A tyrosine in a loop marked one end of the binding site on the target, a DUF2787 family protein from an unclassified Ferrimonas. The rest of the site lay on strands and on a helical surface mixing leucines and a tryptophan with polar residues. Every structure and outcome here reflects a prediction model's reading of the interface, and none was measured at the bench.

Target sequence: MTQIAHIDTTGLPFRLKLSLLRQLEFHLAEVLRTWPSSTSLTLNYRDPSYSSATGGYHPVEIRLERYGAKGSWRLCYITDFAYFGDGPHVELAKELDFDFTSGVGYQAYAGEHPIRRCLQLFRLWEANFLHYLSNGVYQMQSSIDCPHQN

Starting minibinder, 85 residues: MRSRREIEREFARRLERIKDRALEEGDIDGLFFYQKMKLLLDPIYPGTAPILRELLEEARERGLSEAMIAFIEDYLAYAEEEEAR

Modelled complex:
Amino acid sequence: MTQIAHIDTTGLPFRLKLSLLRQLEFHLAEVLRTWPSSTSLTLNYRDPSYSSATGGYHPVEIRLERYGAKGSWRLCYITDFAYFGDGPHVELAKELDFDFTSGVGYQAYAGEHPIRRCLQLFRLWEANFLHYLSNGVYQMQSSIDCPHQN
Amino acid sequence: MRSRREIEREFARRLERIKDRALEEGDIDGLFFYQKMKLLLDPIYPGTAPILRELLEEARERGLSEAMIAFIEDYLAYAEEEEAR
């Protein structure tokens, strides 16, 4: 029995490419086979060879939530990470963040701006991410948040 | 003959210097263009050159720094050569 997962994009500030939506729904459905009642989860895409010394494909984190076990899922944020700094104090930190819930876009060095100013930046990120997915560069991991009360 | 990797590293270093200048001057438009250029410096694939042409026109219209405009011109030329062969 195939489980269908649907992401409702109503109200997003910009339209996702269909191929991105389908990839996210596919990965979401895989998580739901193990955790069918989950109402929140995070997808993490990582290139295991990415390092500050050799470069590679930047990690990506995508947050999805729904209201109740039967609700449609909503895209909360997409975060892209990079190594910053030199020498012994190199750190992995947020490079880009598209927070659809708050309506804020973030760019390293340029800071936070209304997400509507970030459409072209998102399109460039989206094209790269889809290209990298198609080349199989990522390992995908998922985690569910622990619901506490109720 | 320089490798593609070395050429692209040189573009990346040049772009970082442009970003540093934009930060010093509080040039927010320059910082937006920096991030877009950084994403386009990630592995070149088909479709990069048309996007660079549009960004170059926008950079000229908005009056971005001479360093940024020259960077986009040079990278566009490189991307066009890579797409042709």
């Amino acid at each position: 029995m195939t489980q269908i997962a649907h992401i409702d994009t109503t109200g997003l500030p910009f339209r996702l490419k269909l191929s991105l939506l389908r990839q996210l729904e596919f990965h979401l459905a895989e998580v739901l086979r193990t955790w069918p009642s989950s109402t929140s989860l995070t997808l993490n895409y990582r290139d295991p060879s990415y390092s500050s010394a050799t470069g590679g494909y930047h990690p990506v984190e995508i947050r999805l939530e729904r209201y109740g076990a039967k609700g449609s899922w909503r895209l909360c944020y997409i975060t892209d990470f990079a190594y910053f700094g030199d020498g012994p104090h190199v750190e992995l930190a947020k490079e880009l963040d598209f927070d659809f819930t708050s309506g804020v876009g973030y760019q390293a060095y340029a800071g936070e701006h209304p997400i509507r100013r970030c459409l072209q930046l998102f399109r460039l990120w989206e094209a790269n991410f889809l290209h990298y997915l198609s080349n199989g560069v990522y390992q995908m991991q998922s985690s569910i948040d622990c619901p506490h009360q109720n | 003959m320089r490798s593609r990797r070395e050429i692209e590293r040189e573009f990346a270093r040049r772009l970082e210097r442009i970003k540093d200048r934009a930060l010093e001057e509080g040039d927010i438009d320059g910082l937006f263009f920096y991030q877009k250029m950084k994403l386009l410096l990630d592995p070149i694939y088909p479709g990069t050159a048309p996007i660079l042409r549009e960004l170059l026109e926008e950079a000229r219209e908005r009056g971005l720094s001479e360093a940024m405009i020259a960077f986009i011109e040079d990278y566009l030329a490189y991307a066009e050569e890579e797409e042709a062969r």

Binder helix 2 supplied most of the starting contacts. The binder's Leu31 and Tyr34, with Lys19 and Leu23 from helix 1, gathered around the target's loop tyrosine, Tyr109. Binder Leu39 lay against target Leu96, Leu121, Leu124 and Trp125, and the loop after helix 2 reached target Asn128, His131 and Tyr132. Each mutant carried swaps in the binder and was compared with the parent, the best design up to that point.

K38R/I51G scored far below the parent. Arg38 in helix 2 kept the lysine's salt bridge to target Glu95, but Gly51 in helix 3 lost the isoleucine's contact with target Leu124. Glycine removes a hydrophobic side chain and tends to loosen helices, making it the likelier cause.

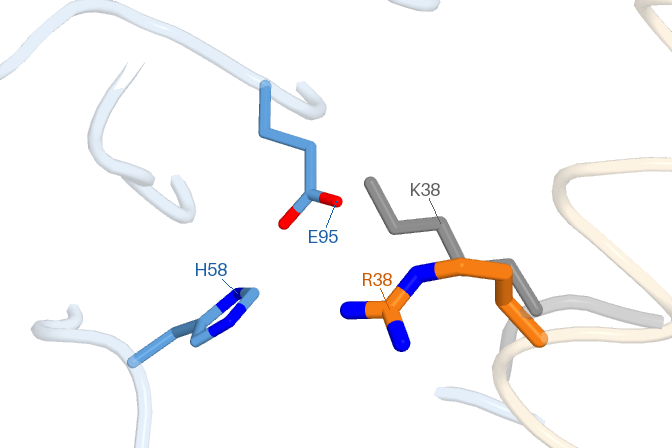
K38R near target His58 and Glu95, with the old side chain gray, the new one orange and target residues blue. Throughout, dashed lines are the polar contacts of just the one model drawn; the description keeps to bonds found in a majority of the models.

Predicted affinity fell with K38R/L39Q. The bridge to target Glu95 again survived, as did the backbone hydrogen bond from position 39 to target Asn128. Glutamine, however, gave up all of the leucine's hydrophobic packing, suggesting that this patch suited a nonpolar side chain.

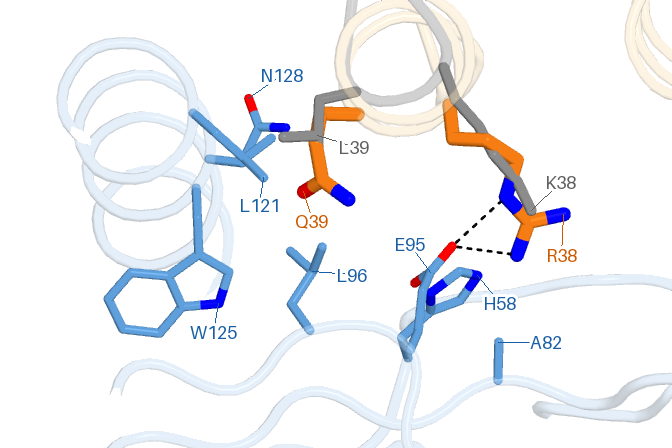
L39Q and K38R with target Glu95, Leu96, Leu121, Trp125 and Asn128.

K36V/D42W, both in helix 2, was much less likely to bind, by the model, and could not be placed reliably. Lys36 had hydrogen-bonded to target Gln120 and lain against Leu124, while Asp42 had only grazed target Asn128 and Tyr132. Valine cannot make that hydrogen bond, and tryptophan may have been too bulky.

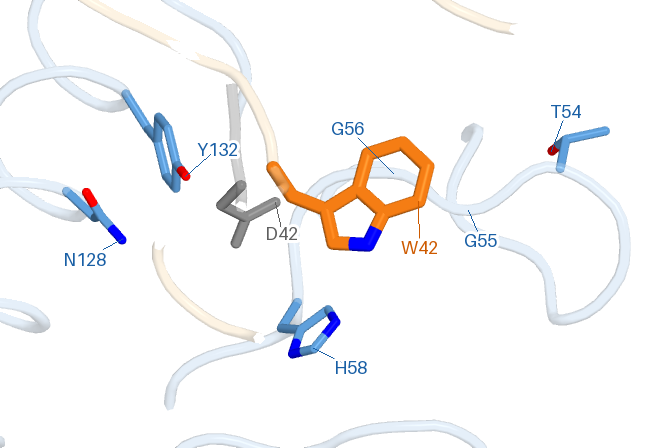
D42W near target His58, Asn128 and Tyr132.

L39F/D42Q was predicted to be beneficial and became the parent. Phe39 kept target Leu96, Leu124 and Trp125 and the backbone bond to Asn128, while binder Phe32 picked up target Cys118 and Leu121. Gln42, longer than aspartate and uncharged, hydrogen-bonded to target Tyr132. Binder Gln35 also gained a bond to target Gln107, although binder Leu40 left target Leu124. The aromatic ring, the added polar reach or both may have contributed.

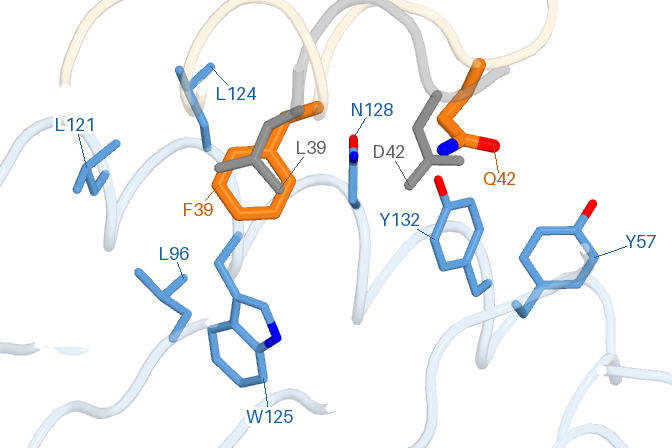
L39F and D42Q with target Leu96, Leu124, Trp125, Asn128 and Tyr132.

K19F/Q35N was expected to hurt badly. Phe19 still touched target Tyr109, but the shorter Asn35 lost target Leu121 and bonded to the backbone of Ala108 instead of to Gln107. The binder shifted, its Leu23 and Leu31 leaving target Tyr109. New contacts with target His58, Asp80 and Phe84 apparently did not compensate.

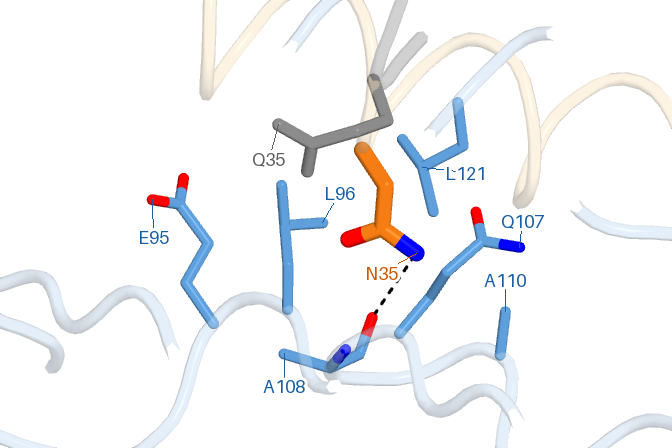
Q35N with target Gln107, Ala108 and Leu121.

With Y34Q/E58N, predicted affinity fell sharply and the model settled on no dependable arrangement. The swaps removed the binder ring that rested on target Tyr109 and shortened the helix 3 glutamate that had hydrogen-bonded to target Gln120. Either loss could have mattered.

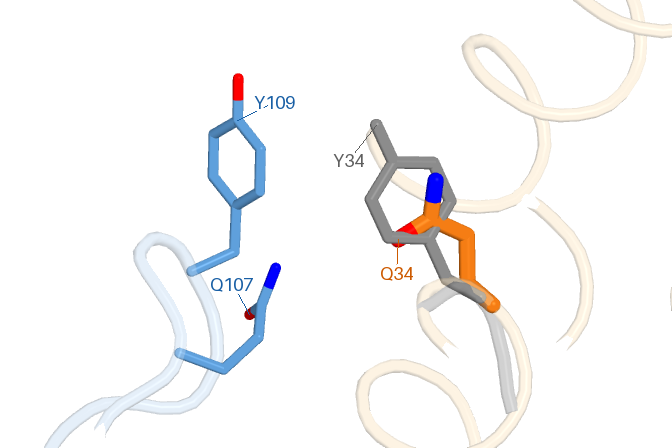
Y34Q, overlaid on the parent's pose, with target Gln107 and Tyr109.

R5F/Y34N also scored far below the parent. Position 5 in helix 1 had no lasting target contact with either residue. Asn34 lost target Tyr109, as did binder Leu31, and binder Gln35 lost its bond to target Gln107. Both polar replacements of Tyr34 thus pointed to a role for its ring, though neither was tested alone.

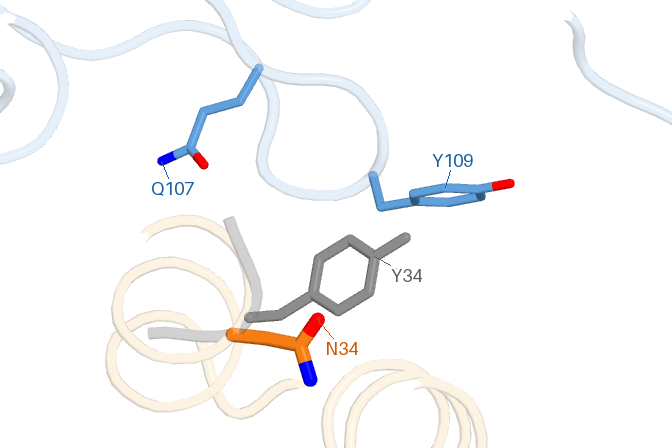
Y34N with target Gln107 and Tyr109.

I28D/F39W was predicted to be strongly deleterious, and its placement was uncertain. Ile28 in helix 2 had only brushed target Ala110, His113 and Arg117, whereas Phe39 had sat against the hydrophobic patch. Tryptophan may have overfilled that space, although the new charge at 28 could also have been responsible.

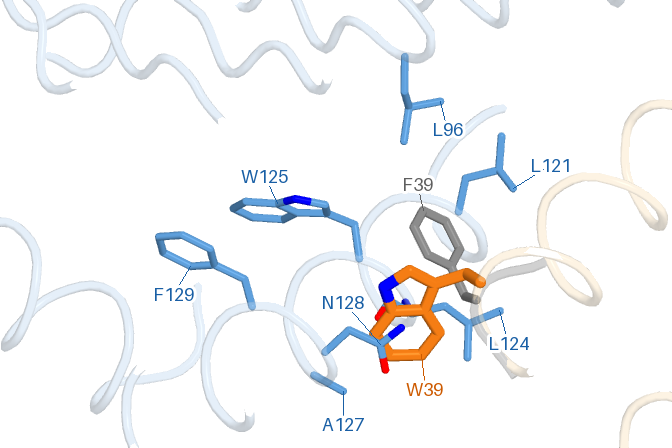
F39W, overlaid on the parent's pose, with target Leu96, Leu121, Leu124 and Trp125.

D29T/I51V was predicted to be neutral, so the parent was retained. Thr29 in helix 2 gave up the aspartate's salt bridge to target Arg117, and binder Ile28 gained contact with target Ala110. Val51, like the isoleucine in this parent, just skimmed target Leu124. The bridge therefore seemed dispensable, at least in this combination.

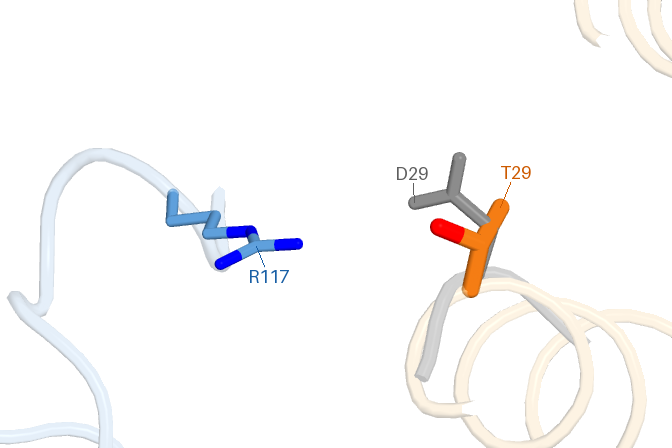
D29T beside target Arg117.

By the model, L23N/E58K was far less likely to bind. Asn23 lost the leucine's packing on target Tyr109, while Lys58 still hydrogen-bonded to target Gln120. Binder Asp29 and Phe32 both lost target Arg117. A thinner hydrophobic cover on Tyr109, or the charge reversal at 58, may explain the drop.

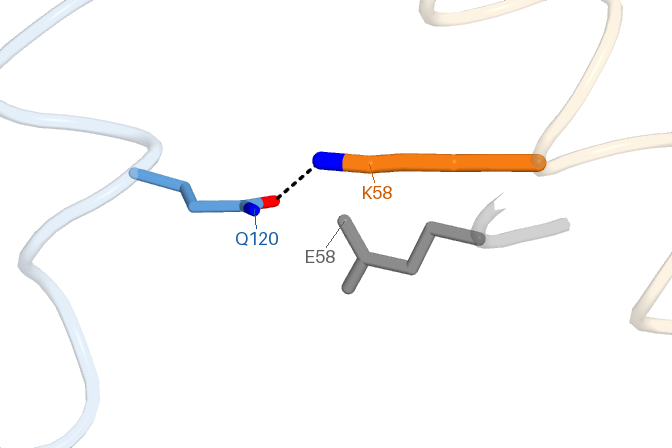
E58K beside target Gln120.

Predicted affinity rose with P43N/P50A, which became the new parent. Neither proline had held a persistent target contact in the preceding parent. Asn43, in the loop after helix 2, hydrogen-bonded to target Asn128 and Tyr132 and lay against the tyrosine ring. Binder Gln42 added a bond to target Asn128, and binder Leu40 regained target Leu124. An amide can both donate and accept hydrogen bonds, which plausibly suited this polar end of the site. Ala50 made no stable contact, but an effect on helix 3 could not be excluded.

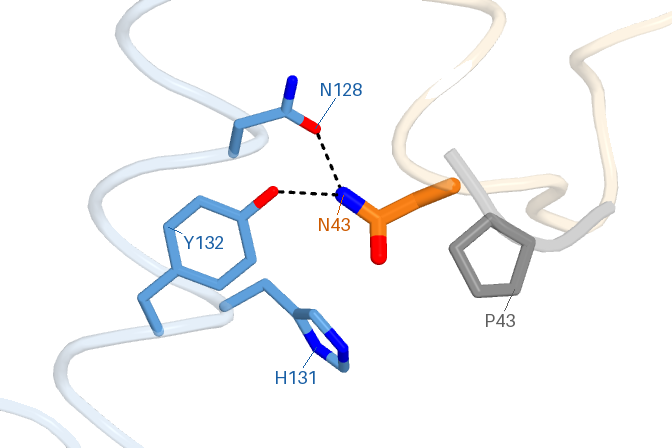
P43N with target Asn128, His131 and Tyr132, the old binder overlaid on the new pose.

K36R/F39L scored below this parent. Arg36 reproduced the lysine's contacts with target Gln120, Leu121 and Leu124. Leu39 kept the phenylalanine's partners and added target Leu121, but binder Phe32 lost target Cys118 and Leu121, reversing gains that had accompanied Phe39. The ring at 39 may have helped seat its neighbor, although Arg36 could share the blame.

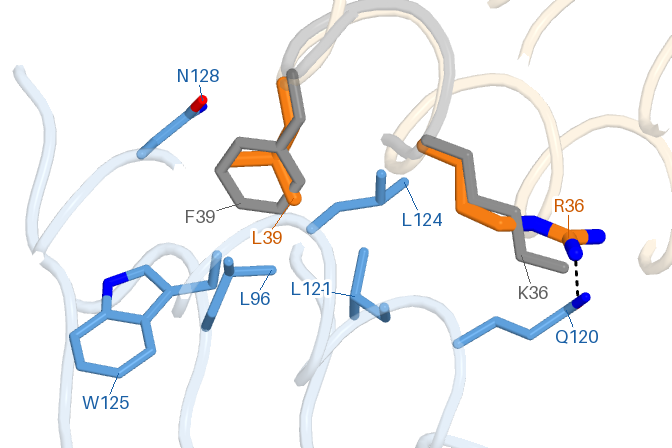
F39L and K36R with target Leu96, Gln120, Leu121, Leu124 and Trp125.

Q35H/A67S was expected to hurt considerably. His35 bonded to target Glu95 and kept Leu96, but lost the glutamine's contacts with Gln107 and Leu121. Binder Phe32 came away from target Ala110 and Arg117. Position 67 in helix 4 stayed clear of the target, so the stiffer ring at 35 was the more direct suspect.

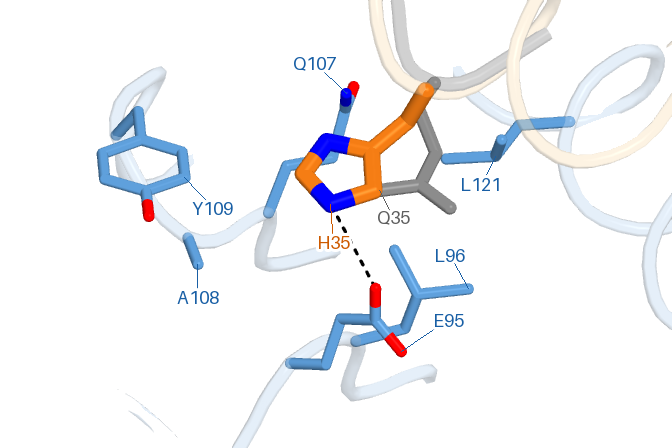
Q35H with target Glu95, Leu96, Gln107 and Leu121.

Q35H/K36R was predicted to be deleterious too, though less severely. Here His35 hydrogen-bonded to both target Glu95 and Gln107, and Arg36 again matched the lysine's contacts. Both His35 and binder Phe32 lacked the parent's packing on target Leu121, suggesting that extra hydrogen bonds did not replace a close hydrophobic fit.

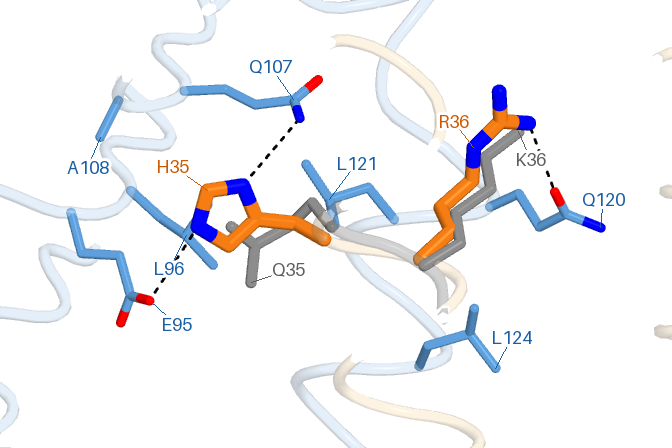
Q35H and K36R with target Glu95, Gln107, Gln120 and Leu121.

Predicted affinity fell steeply for K38W/L55F. Trp38 rested on target His58 but forfeited the salt bridge to Glu95. Phe55 in helix 3 packed against target Gln120 and Leu124, where leucine had scarcely reached Gln120, while binder Lys36 lost target Leu121. The lost charge pair, crowding by the rings or both may have outweighed the new packing.

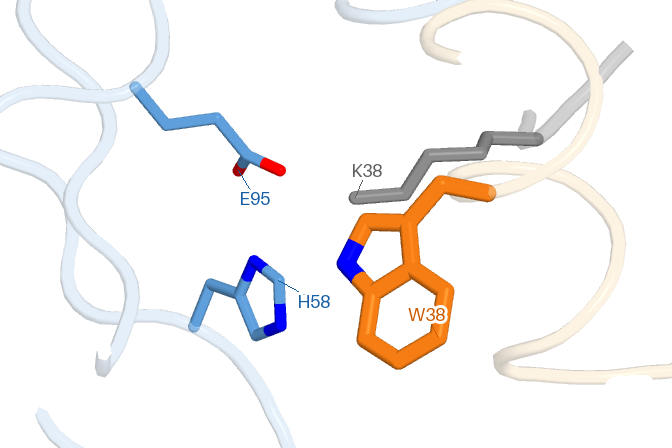
K38W with target His58 and Glu95.

K19G/E58P left the binder much less likely to bind, by the model, with no trustworthy docking. Lys19 had lain along target Tyr109, whereas binder Glu58 made only marginal contact with target Gln120 in this parent. Glycine and proline both disfavor helices, so the binder's own fold may have suffered.

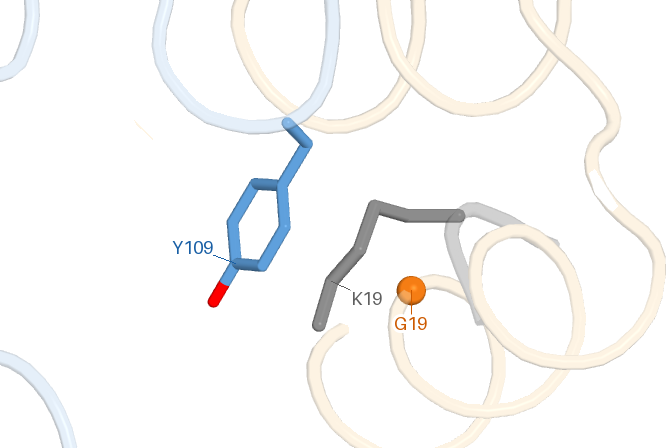
K19G beside target Tyr109.

L31M/F39M scored well below the parent, a large drop. Met39 kept every partner of the phenylalanine, and Met31 kept target Tyr109, trading Ala110 for a backbone bond to Gln107. Elsewhere, binder Lys19 lost target Tyr109 and binder Phe32 lost target Cys118. Flexible methionines may have seated the helix less firmly, but the contacts did not fully explain the size of the effect.

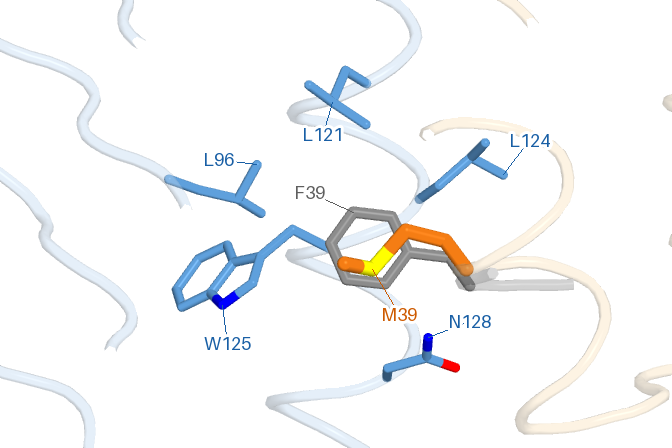
F39M with target Leu96, Leu124, Trp125 and Asn128.

I28H/N43L was expected to hurt greatly. His28 gained packing on target Ala110, which binder Leu31 lost. Leu43 touched target Asn128 and His131 but could not make the asparagine's side-chain hydrogen bonds, and binder Tyr45 lost its own bond to target Asn128. This was consistent with a preference for a polar residue at 43, although His28 may have contributed.

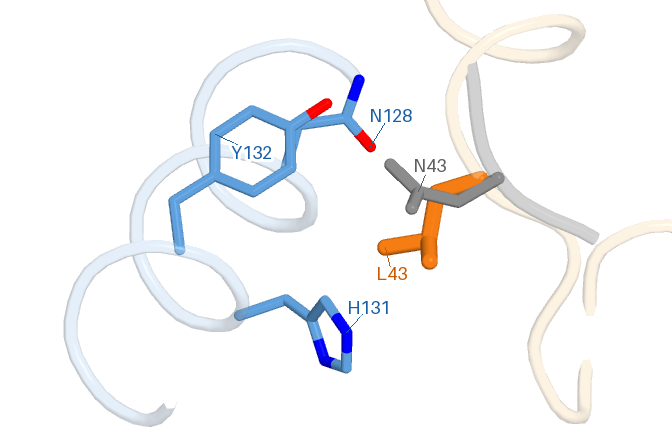
N43L with target Asn128, His131 and Tyr132.

The best design overall carried L39F/D42Q/P43N/P50A. It scored far above the starting design, and its interface was predicted with confidence.

Final sequence: MRSRREIEREFARRLERIKDRALEEGDIDGLFFYQKMKFLLQNIYPGTAAILRELLEEARERGLSEAMIAFIEDYLAYAEEEEAR

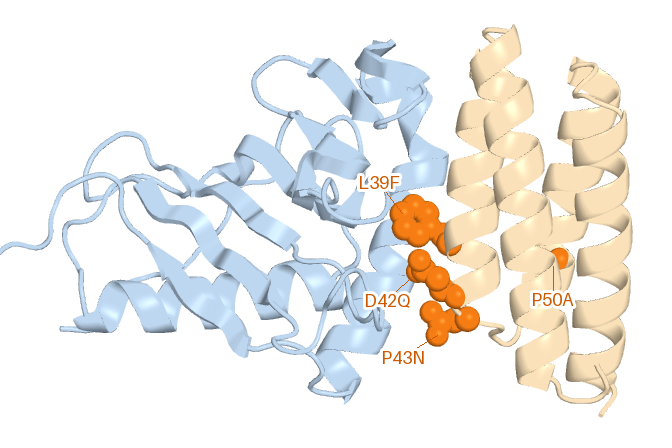
The final complex, with the target pale blue, the binder pale orange and side chains that differ from the start as orange spheres.

Because every mutant paired two swaps, the preferences at individual positions remained inferences. The predictions favored a hydrophobic center on binder helix 2, with Phe39 against target Leu96, Leu124 and Trp125, and Phe32 against Cys118 and Leu121. At one end, target Tyr109 was best covered by the binder's Tyr34, Leu23, Leu31 and the long chain of Lys19. At the other, amides at binder positions 42 and 43, together with Tyr45, supplied hydrogen bonds to target Asn128 and Tyr132. Along the flanks, the model favored binder Gln35 for target Gln107, Lys36 for target Gln120 and a positive charge at 38 for target Glu95, while the salt bridge to target Arg117 appeared optional.

The predictions argued against small polar residues at binder positions 23 and 34, histidine or asparagine at 35, and a polar, flexible or oversized residue at 39. They also disfavored large hydrophobic side chains at 38, 42 and 43, and the introduction of glycine or proline into the binder's helices.